Variants of an antibody Fv against NADH dehydrogenase 1 alpha subcomplex subunit 2

The binder covers a face of beta strands, with neighbouring loops and part of a helix, where arginines and glutamates lie among hydrophobic side chains. This surface belongs to NADH dehydrogenase [ubiquinone] 1 alpha subcomplex subunit 2 from Protostomia.

Target: MSVRLAGTALREIRIHVCQKSPASAGVRAFIENDYVGIKKANPQFPILIREASGIVPRVFARYEHGVERVATLEDLSRENVKSTITQLASQK

Starting Fv: VH: EVQLVQSGAEVKKPGASVKVSCKASGYTFTDYNIHWVRQAPGQGLEWIGYIDPEDDRKTYARKFQGRVTMTADTSTSTVYMELSSLRSEDTAVYYCARTDDMSNRPTGYWGQGTLVTVSS VL: DVQVTQSPSSLSASVGDRVTITCRSSQSDSFLQYDSFYSWYLHKPGKAPQLLIYEASKRESGVPDRFSGSGSGTDFTLTISSLQPEDFATYYCQQGQTLPATFGQGTKVEIK

Co-folded model of the target and the binder:
């Protein structure tokens, strides 16, 4: 419940993650510990997780008016992953 | 070896539509996005949009919104870009390009280009 | 849309020269402190563009080490440490962090 996505310009989040790599460790920890709470707080908001071997961890944000942004999650801590998503949600 | 092979040159009249194909090989087609870029004579490179073949997700540059349609046919590993209501300033070489990895990273693999000429 | 301006629009140089091209964005990525999705392409007439640098400073596979990229925020630079005959071309920067993606106007590098 720490990230509010509803009522923003943000329309969709997609997250790429590798099940094994050290680079995705923070993203995995974010998914394990934070994702369910965020989804419960934002039940109508699309959050798409793609897991693939060797994938570079990134977050993709789609906004109104066809705007899209990308940010790396590579080697980020769980807290920095959450902070990155929060920052994307505050943009337009 | 990653290859993108585009359809041949087209000559069109103003007001018509053109549909350029881009056939991909040498990789798992649905894992990578395809971007379209054009260059008009004497002009720089211009980004048109992209399509994700996995889920048909796409984004177009504002200039082309309403005139461009991108589609993907996974059975033939082919993407298409259709541009309607053609004008003479749409005369350009159109390129398809694949991203370097499974995300929207910059494009490292390019098709050979398709010349579209719009003339009366 | 994010505007991207290259400088210079053209330059004349000799084989062996150090060449520097700059790219400036109308939008800062300062809130996304962990990455910058800027790329540099080489383009010759009749050929497809060639990716040289991605993520501001990473060299694409097969690109000679005389090509380097740097920068962050709104200012990005491509450097060719020792210009070779095959490097006379037009160079484009592209921002891809925010879609719609945008190219700079191009920099034509010509033989002196």
């Amino acid at each position: 419940m720490s990230v509010r996505l509803a009522g923003t310009a943000l329309r969709e989040i997609r997250i790429h993650v590798c099940q094994k790599s050290p680079a995705s460790a923070g993203v995995r920890a974010f998914i394990e510990n934070d994702y369910v709470g965020i989804k419960k707080a934002n039940p109508q908001f699309p959050i798409l997780i793609r897991e693939a071997s060797g994938i570079v961890p990134r977050v993709f944000a789609r906004y109104e008016h066809g705007v899209e942004r990308v940010a790396t999650l590579e080697d980020l801590s769980r807290e920095n992953v959450k902070s990155t998503i929060t920052q994307l949600a505050s943009q337009k | 070896e990653v290859q993108l092979v585009q359809s041949g040159a087209e000559v069109k009249k103003p007001g018509a539509s053109v549909k350029v194909s881009c056939k991909a090989s040498g990789y798992t087609f649905t894992d990578y996005n395809i971007h379209w870029v054009r260059q008009a004579p004497g002009q720089g490179l211009e980004w048109i949009g992209y399509i994700d073949p996995e889920d048909d997700r796409k984004t177009y540059a504002r200039k082309f919104q309403g005139r461009v349609t991108m589609t993907a046919d996974t059975s033939t590993s082919t993407v298409y870009m259709e541009l309607s209501s053609l004008r003479s300033e749409d005369t350009a070489v159109y390129y398809c390009a694949r991203t370097d990895d499974m995300s929207n990273r910059p494009t490292g693999y390019w098709g050979q280009g398709t010349l579209v000429t719009v003339s009366s | 849309d994010v505007q991207v301006t290259q400088s210079p629009s053209s330059l004349s140089a000799s084989v062996g020269d150090r060449v520097t091209i700059t790219c400036r964005s109308s939008q800062s990525d300062s809130f996304l402190q962990y990455d910058s999705f800027y790329s540099w392409y080489l383009h010759k007439p009749g050929k497809a563009p060639q990716l040289l640098i991605y993520e501001a400073s990473k060299r694409e596979s097969g690109v000679p080490d005389r090509f380097s990229g740097s920068g962050s925020g709104t200012d990005f630079t491509l450097t060719i440490s020792s210009l070779q005959p095959e490097d006379f071309a037009t160079y484009y920067c592209q921002q891809g962090q925010t879609l719609p993606a945008t190219f700079g106007q191009g920099t034509k590098v010509e033989i002196k």

Every structure here, like every gain, loss or tie, is a computational estimate and not a measurement. Binder residues are marked VH or VL, and the rest are the target's. Numbering runs sequentially along each chain. Each variant is made from the incumbent, the best design so far, and compared with it.

VL F37R replaces a ring that rests on target Arg58, Val70 and Ala71. From what the model says, the change likely diminishes binding. The arginine still reaches Arg58 and Val70 but loses Ala71, and its positive charge probably sits badly beside Arg58.

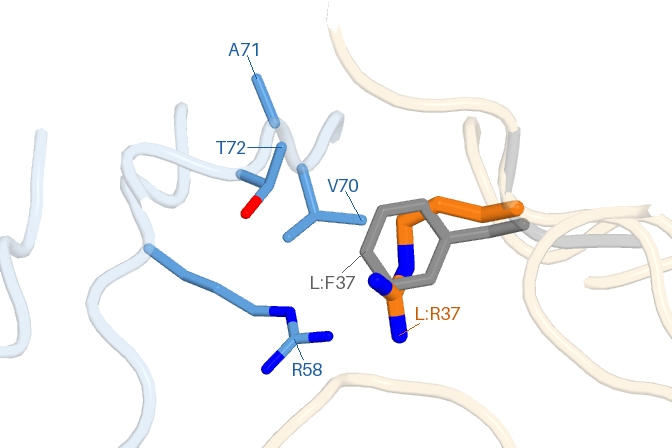
VL F37R beside target Arg58, Val70 and Ala71, with the old side chain gray, the new one orange and the target's residues blue. Only one of the repeated predictions is pictured each time, with dashes for its possible hydrogen bonds; a bond that most other predictions lack is treated as absent in the text.

VL F31Y adds a hydroxyl to a ring lying against target Gln91. This variant is expected to bind about as well as the incumbent, which stays. The tyrosine keeps Gln91 and adds a backbone-mediated hydrogen bond with Gln87, apparently for little net benefit.

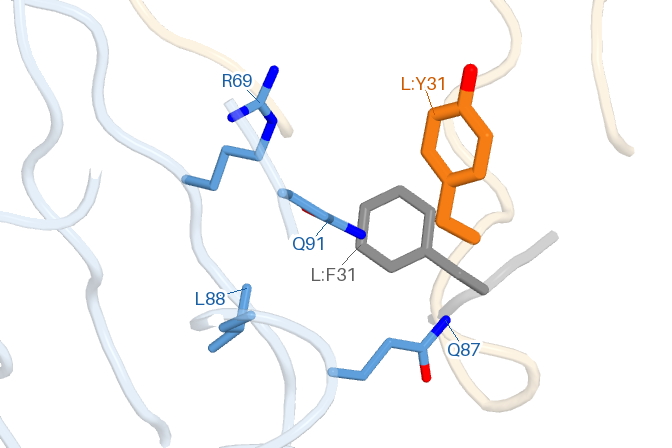
VL F31Y near target Gln87, Leu88 and Gln91.

VH R57T/M102E/T107L comes with VL T98I. VH Arg57 forms a salt bridge with target Glu12 and lies against Arg14 and Arg62, VH Met102 touches Ile55, VH Thr107 has no lasting partner, and VL Thr98 hydrogen-bonds to Arg69. The computed result is a large loss in affinity. No reliable pose emerges, and this variant alone cannot apportion the blame.

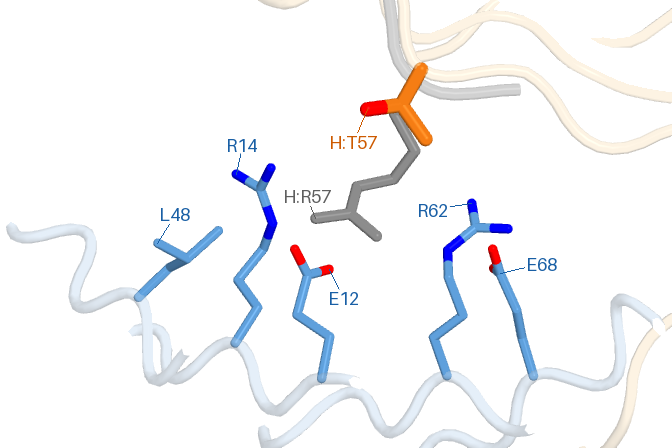
VH R57T, laid onto the incumbent's pose, near target Glu12, Arg14 and Arg62.

VH S103I enlarges a CDR-H3 residue that touches target Phe60. With this change, the Fv is predicted to bind more loosely. The isoleucine meets Arg58 instead of Phe60, which suggests that a branched side chain fits poorly where the serine sits.

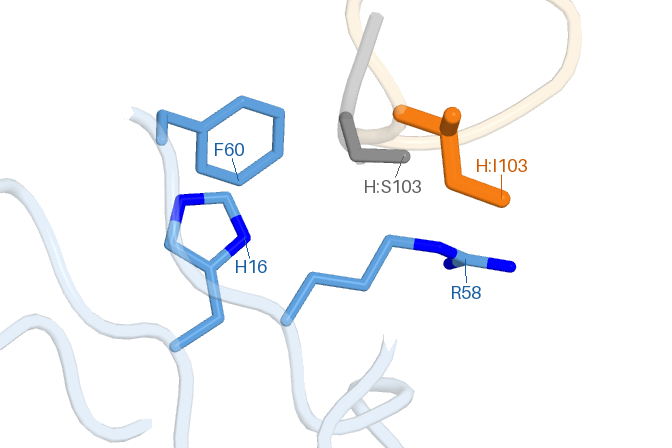
VH S103I beside target His16, Arg58 and Phe60.

VH R57S, on its own, shortens the side chain that reaches target Glu12, Arg14 and Arg62. As a result, much of the predicted affinity is lost. The model cannot settle on a complex, so the arginine seems to help seat the Fv despite its positively charged neighbours.

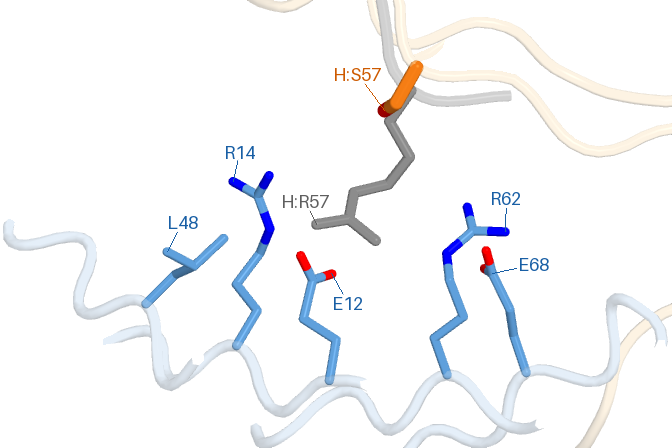
VH R57S, superposed on the incumbent's pose, with target Glu12, Arg14 and Arg62.

VL F37S takes away the ring covering target Arg58, Val70 and Ala71. By the model's account, this likely weakens binding. The new contacts are uncertain, but since serine and arginine both fall short, the patch probably prefers a broad aromatic face.

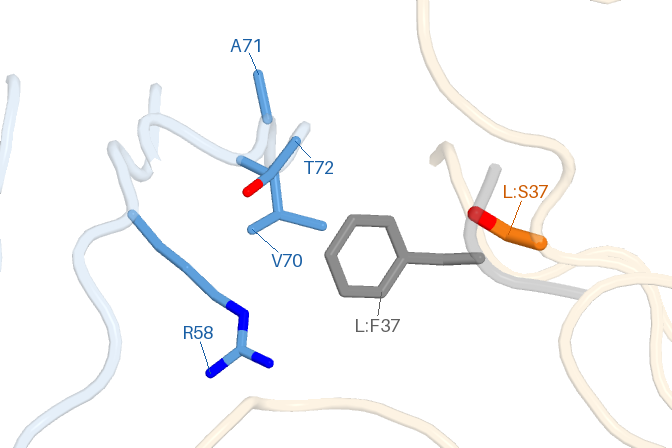
VL F37S with target Arg58, Val70 and Ala71.

VH R57T now appears alone, replacing the partner of target Glu12. The variant is expected to bind far less avidly than the incumbent. It has no dependable pose, and this change could by itself account for the loss in the earlier combination.

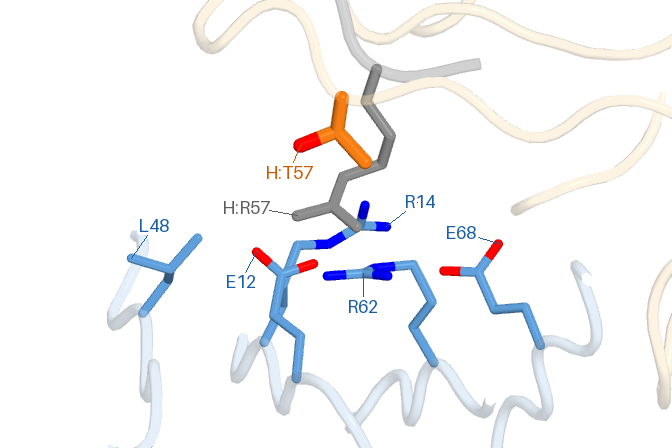
VH R57T with target Glu12, Arg14 and Arg62.

VL Q97P alters a CDR-L3 residue whose main chain hydrogen-bonds to that of target Val70. The estimate here is a loss in affinity. That bond survives, so the contacts do not explain the result, though proline may strain the loop.

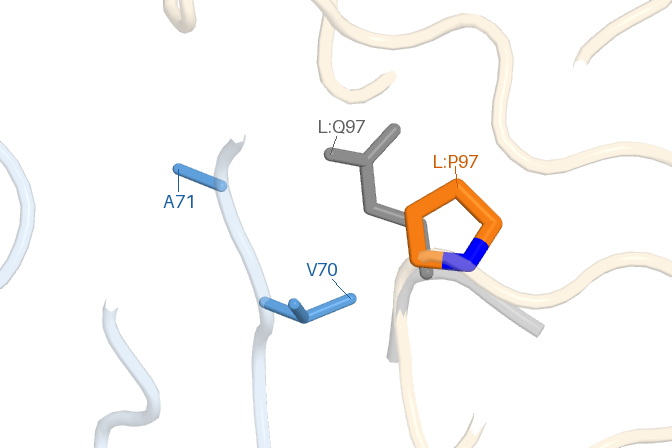
VL Q97P beside target Val70 and Ala71.

VL F31W/Y34R/F37W/L99I spans two loops. VL Phe31 touches target Gln91, VL Tyr34 grazes Thr72 and Leu76, VL Phe37 covers Arg58, Val70 and Ala71, and VL Leu99 pairs backbones with Glu68. So changed, the Fv is expected to bind much like the incumbent, and it is not carried forward. VL Trp31 adds Arg69 and Leu88, while VL Arg34 rests on Leu76 and hydrogen-bonds to Thr84 and the Thr72 backbone. VL Trp37 loses Ala71, and VL Ile99 preserves the pairing. Gains and costs may be cancelling.

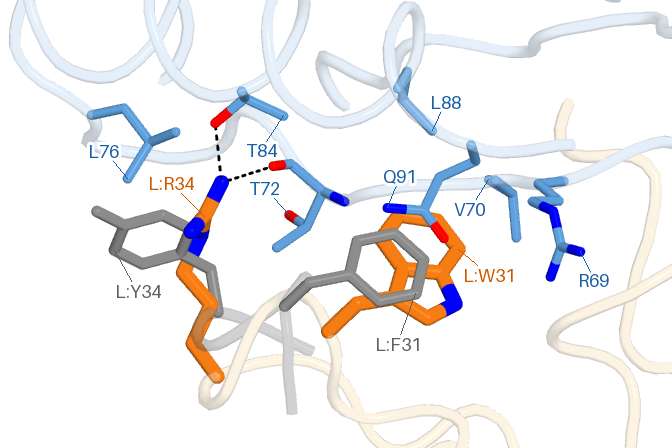
VL F31W/Y34R near target Arg69, Thr72, Leu76, Thr84, Leu88 and Gln91.

VH R57D reverses the charge facing target Glu12, Arg14 and Arg62. In consequence, modelled affinity is lost. The aspartate forms salt bridges with both arginines, but the Glu12 bridge goes, as does the hydrogen bond from VH Thr59 to Glu68. The new pairing may be why aspartate costs less than serine or threonine, yet charge matching does not seem to replace arginine's reach and shape.

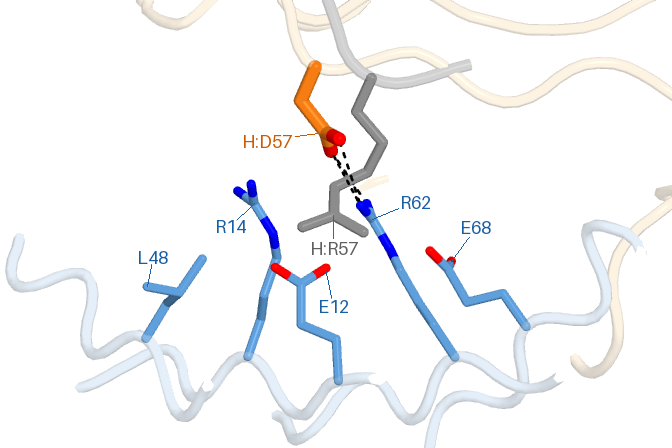
VH R57D among target Glu12, Arg14, Arg62 and Glu68.

VH R105P removes an arginine lying against target Arg58. The model suggests little effect on binding, and the incumbent stays. Proline makes no persistent contact, so relief of repulsion may offset the lost packing.

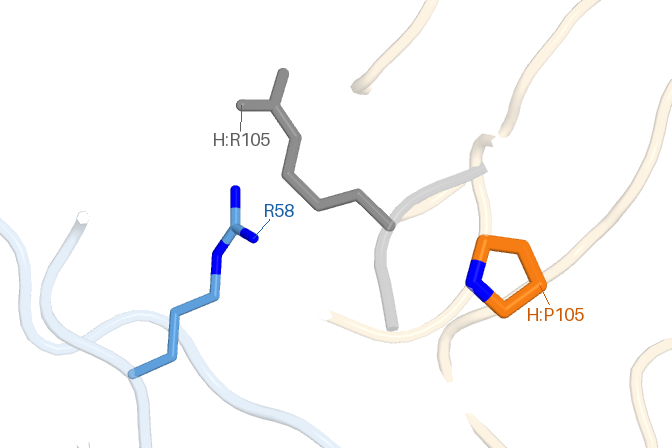
VH R105P near target Arg58.

VH D31N/Y50L/N104D comes with VL T98I. VH Asp31 pairs with target Arg50, VH Tyr50 hydrogen-bonds to Glu68, VH Asn104 brushes Phe60 and Glu68, and VL Thr98 hydrogen-bonds to Arg69. This variant is predicted to bind more avidly, and becomes the incumbent. VH Asn31 holds Arg50 through a backbone hydrogen bond, VH Leu50 lets go of Glu68, and VL Ile98 still leans on Arg69. VH Asp104 forms a salt bridge with Arg14 and touches Phe60, albeit near the like charge of Glu68. Elsewhere, VL Asp29 pairs with Arg69 and VH Arg57 trades Glu12 for Glu68. Better pairing of the target's arginines may be the reason, but no single change can take the credit.

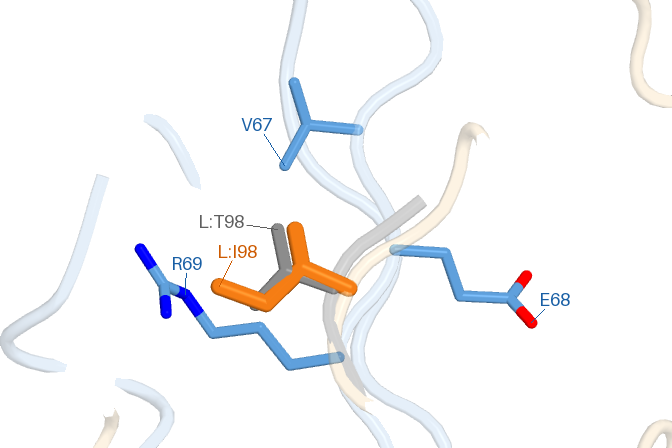
VL T98I beside target Val67, Glu68 and Arg69.

VH R57K keeps the charge of a residue now resting on target Arg14 and paired with Glu68. The calculation gives a large loss in affinity. The complex cannot be placed with confidence. Positive charge alone appears insufficient, which points to the flat guanidinium group and its hydrogen-bonding geometry.

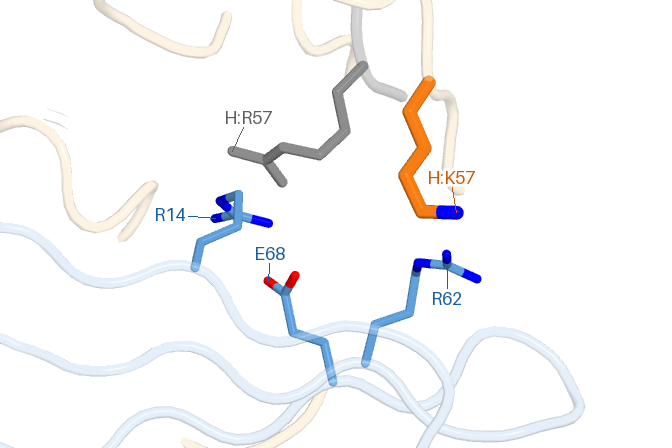
VH R57K with target Arg14, Arg62 and Glu68.

VH R57S, in this new background, removes the same side chain from target Arg14 and Glu68. This Fv is predicted to bind much more loosely. Again the pose is unresolved, so the need for arginine seems to go beyond the Glu12 bridge.

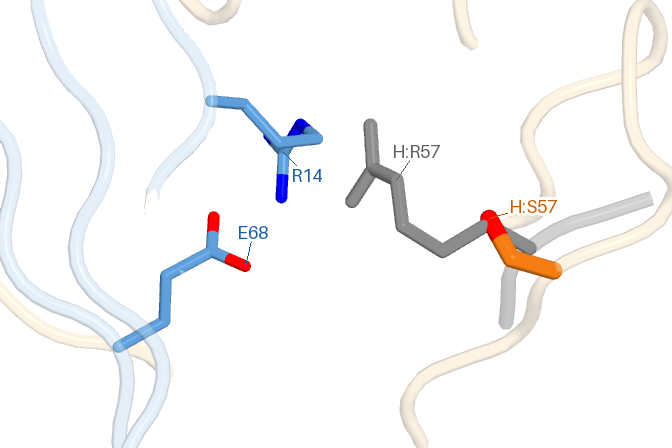
VH R57S, laid onto the incumbent's pose, near target Arg14 and Glu68.

VH P106T replaces a CDR-H3 proline that has no stable contact with the target. As a result, predicted affinity is gained, and the change is kept. The threonine finds no steady partner either, while VL Asp35 gains a hydrogen bond to target Thr72 and VL Gln97 loses its backbone bond to Val70. The effect is presumably indirect, perhaps through a freer loop.

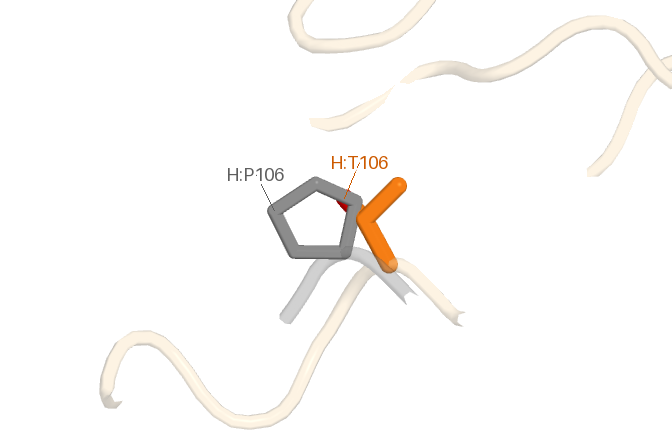
VH P106T, with no target residue close enough to draw.

VH S103G strips the side chain from a serine that now touches target Arg58. According to the model, it likely enhances binding, and this variant becomes the incumbent. VH Gly103 and VH Met102 both form backbone hydrogen bonds with Arg58, and the methionine also reaches Ala52, although VH Asp104 loses its bridge to Arg14. Less bulk probably lets the main chain approach, consistent with isoleucine's poorer showing.

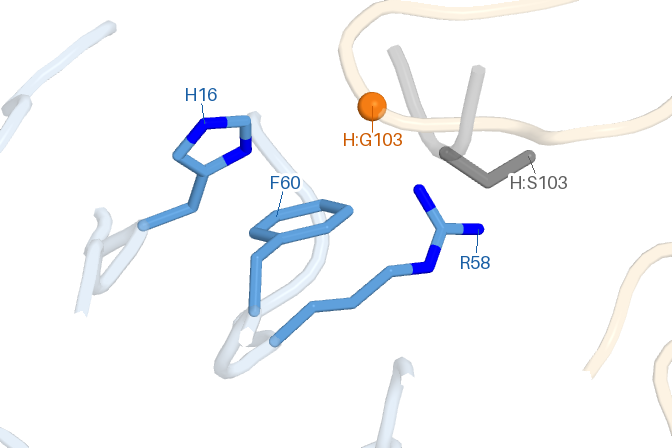
VH S103G beside target His16, Arg58 and Phe60.

VH D101E/D104G/R105Y comes with VL D29E. VH Asp101 and VH Asp104 only graze target Val56 and Arg58, respectively. VH Arg105 now pairs with Glu68 and rests on Val70, and VL Asp29 pairs with Arg69. The variant is expected to bind far less avidly than the incumbent. Disturbing those salt bridges is a plausible cause, but there is no trustworthy pose and the changes cannot be separated.

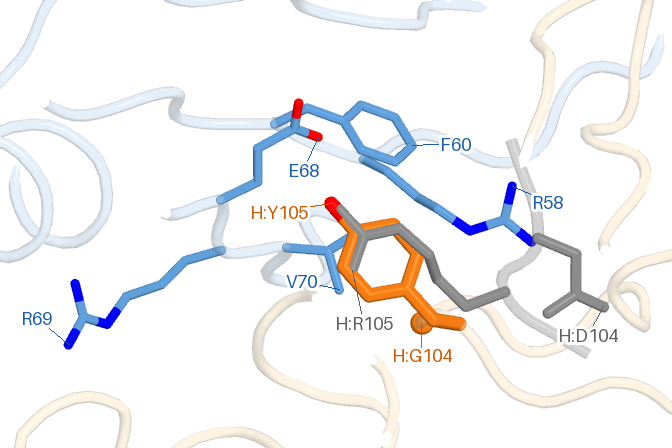
VH D104G/R105Y near target Arg58, Phe60, Glu68 and Val70.

The best design overall carries VH D31N/Y50L/S103G/N104D/P106T and VL T98I. It is predicted to bind far better than the start, with a confidently modelled interface.

Final Fv: VH: EVQLVQSGAEVKKPGASVKVSCKASGYTFTNYNIHWVRQAPGQGLEWIGLIDPEDDRKTYARKFQGRVTMTADTSTSTVYMELSSLRSEDTAVYYCARTDDMGDRTTGYWGQGTLVTVSS VL: DVQVTQSPSSLSASVGDRVTITCRSSQSDSFLQYDSFYSWYLHKPGKAPQLLIYEASKRESGVPDRFSGSGSGTDFTLTISSLQPEDFATYYCQQGQILPATFGQGTKVEIK

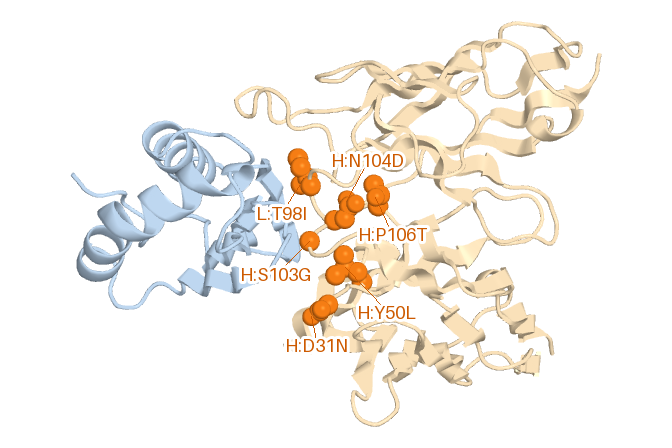
The whole final complex, with the target pale blue, the binder pale orange and side chains that differ from the start as orange spheres.

Against this target, the predictions favor arginine at VH 57, facing Glu12, Arg14 and Arg62. They favor a CDR-H3 whose backbone can reach target Arg58, with glycine at VH 103, threonine over proline at VH 106, and VH Met102 on Ala52 and Ile55. Aromatic rings suit VL 37, over Arg58 and Val70, and VL 31, against the helix. The preferred model also pairs the backbones of VL Gln97 and VL Leu99 with target Val70 and Glu68, and has salt bridges from VL Asp29 to Arg69, VL Glu55 to Arg58 and VH Arg105 to Glu68, though these bridges are not tested singly. The predictions argue against lysine, aspartate, serine or threonine at VH 57, bulk at VH 103, arginine or serine at VL 37, and proline at VL 97.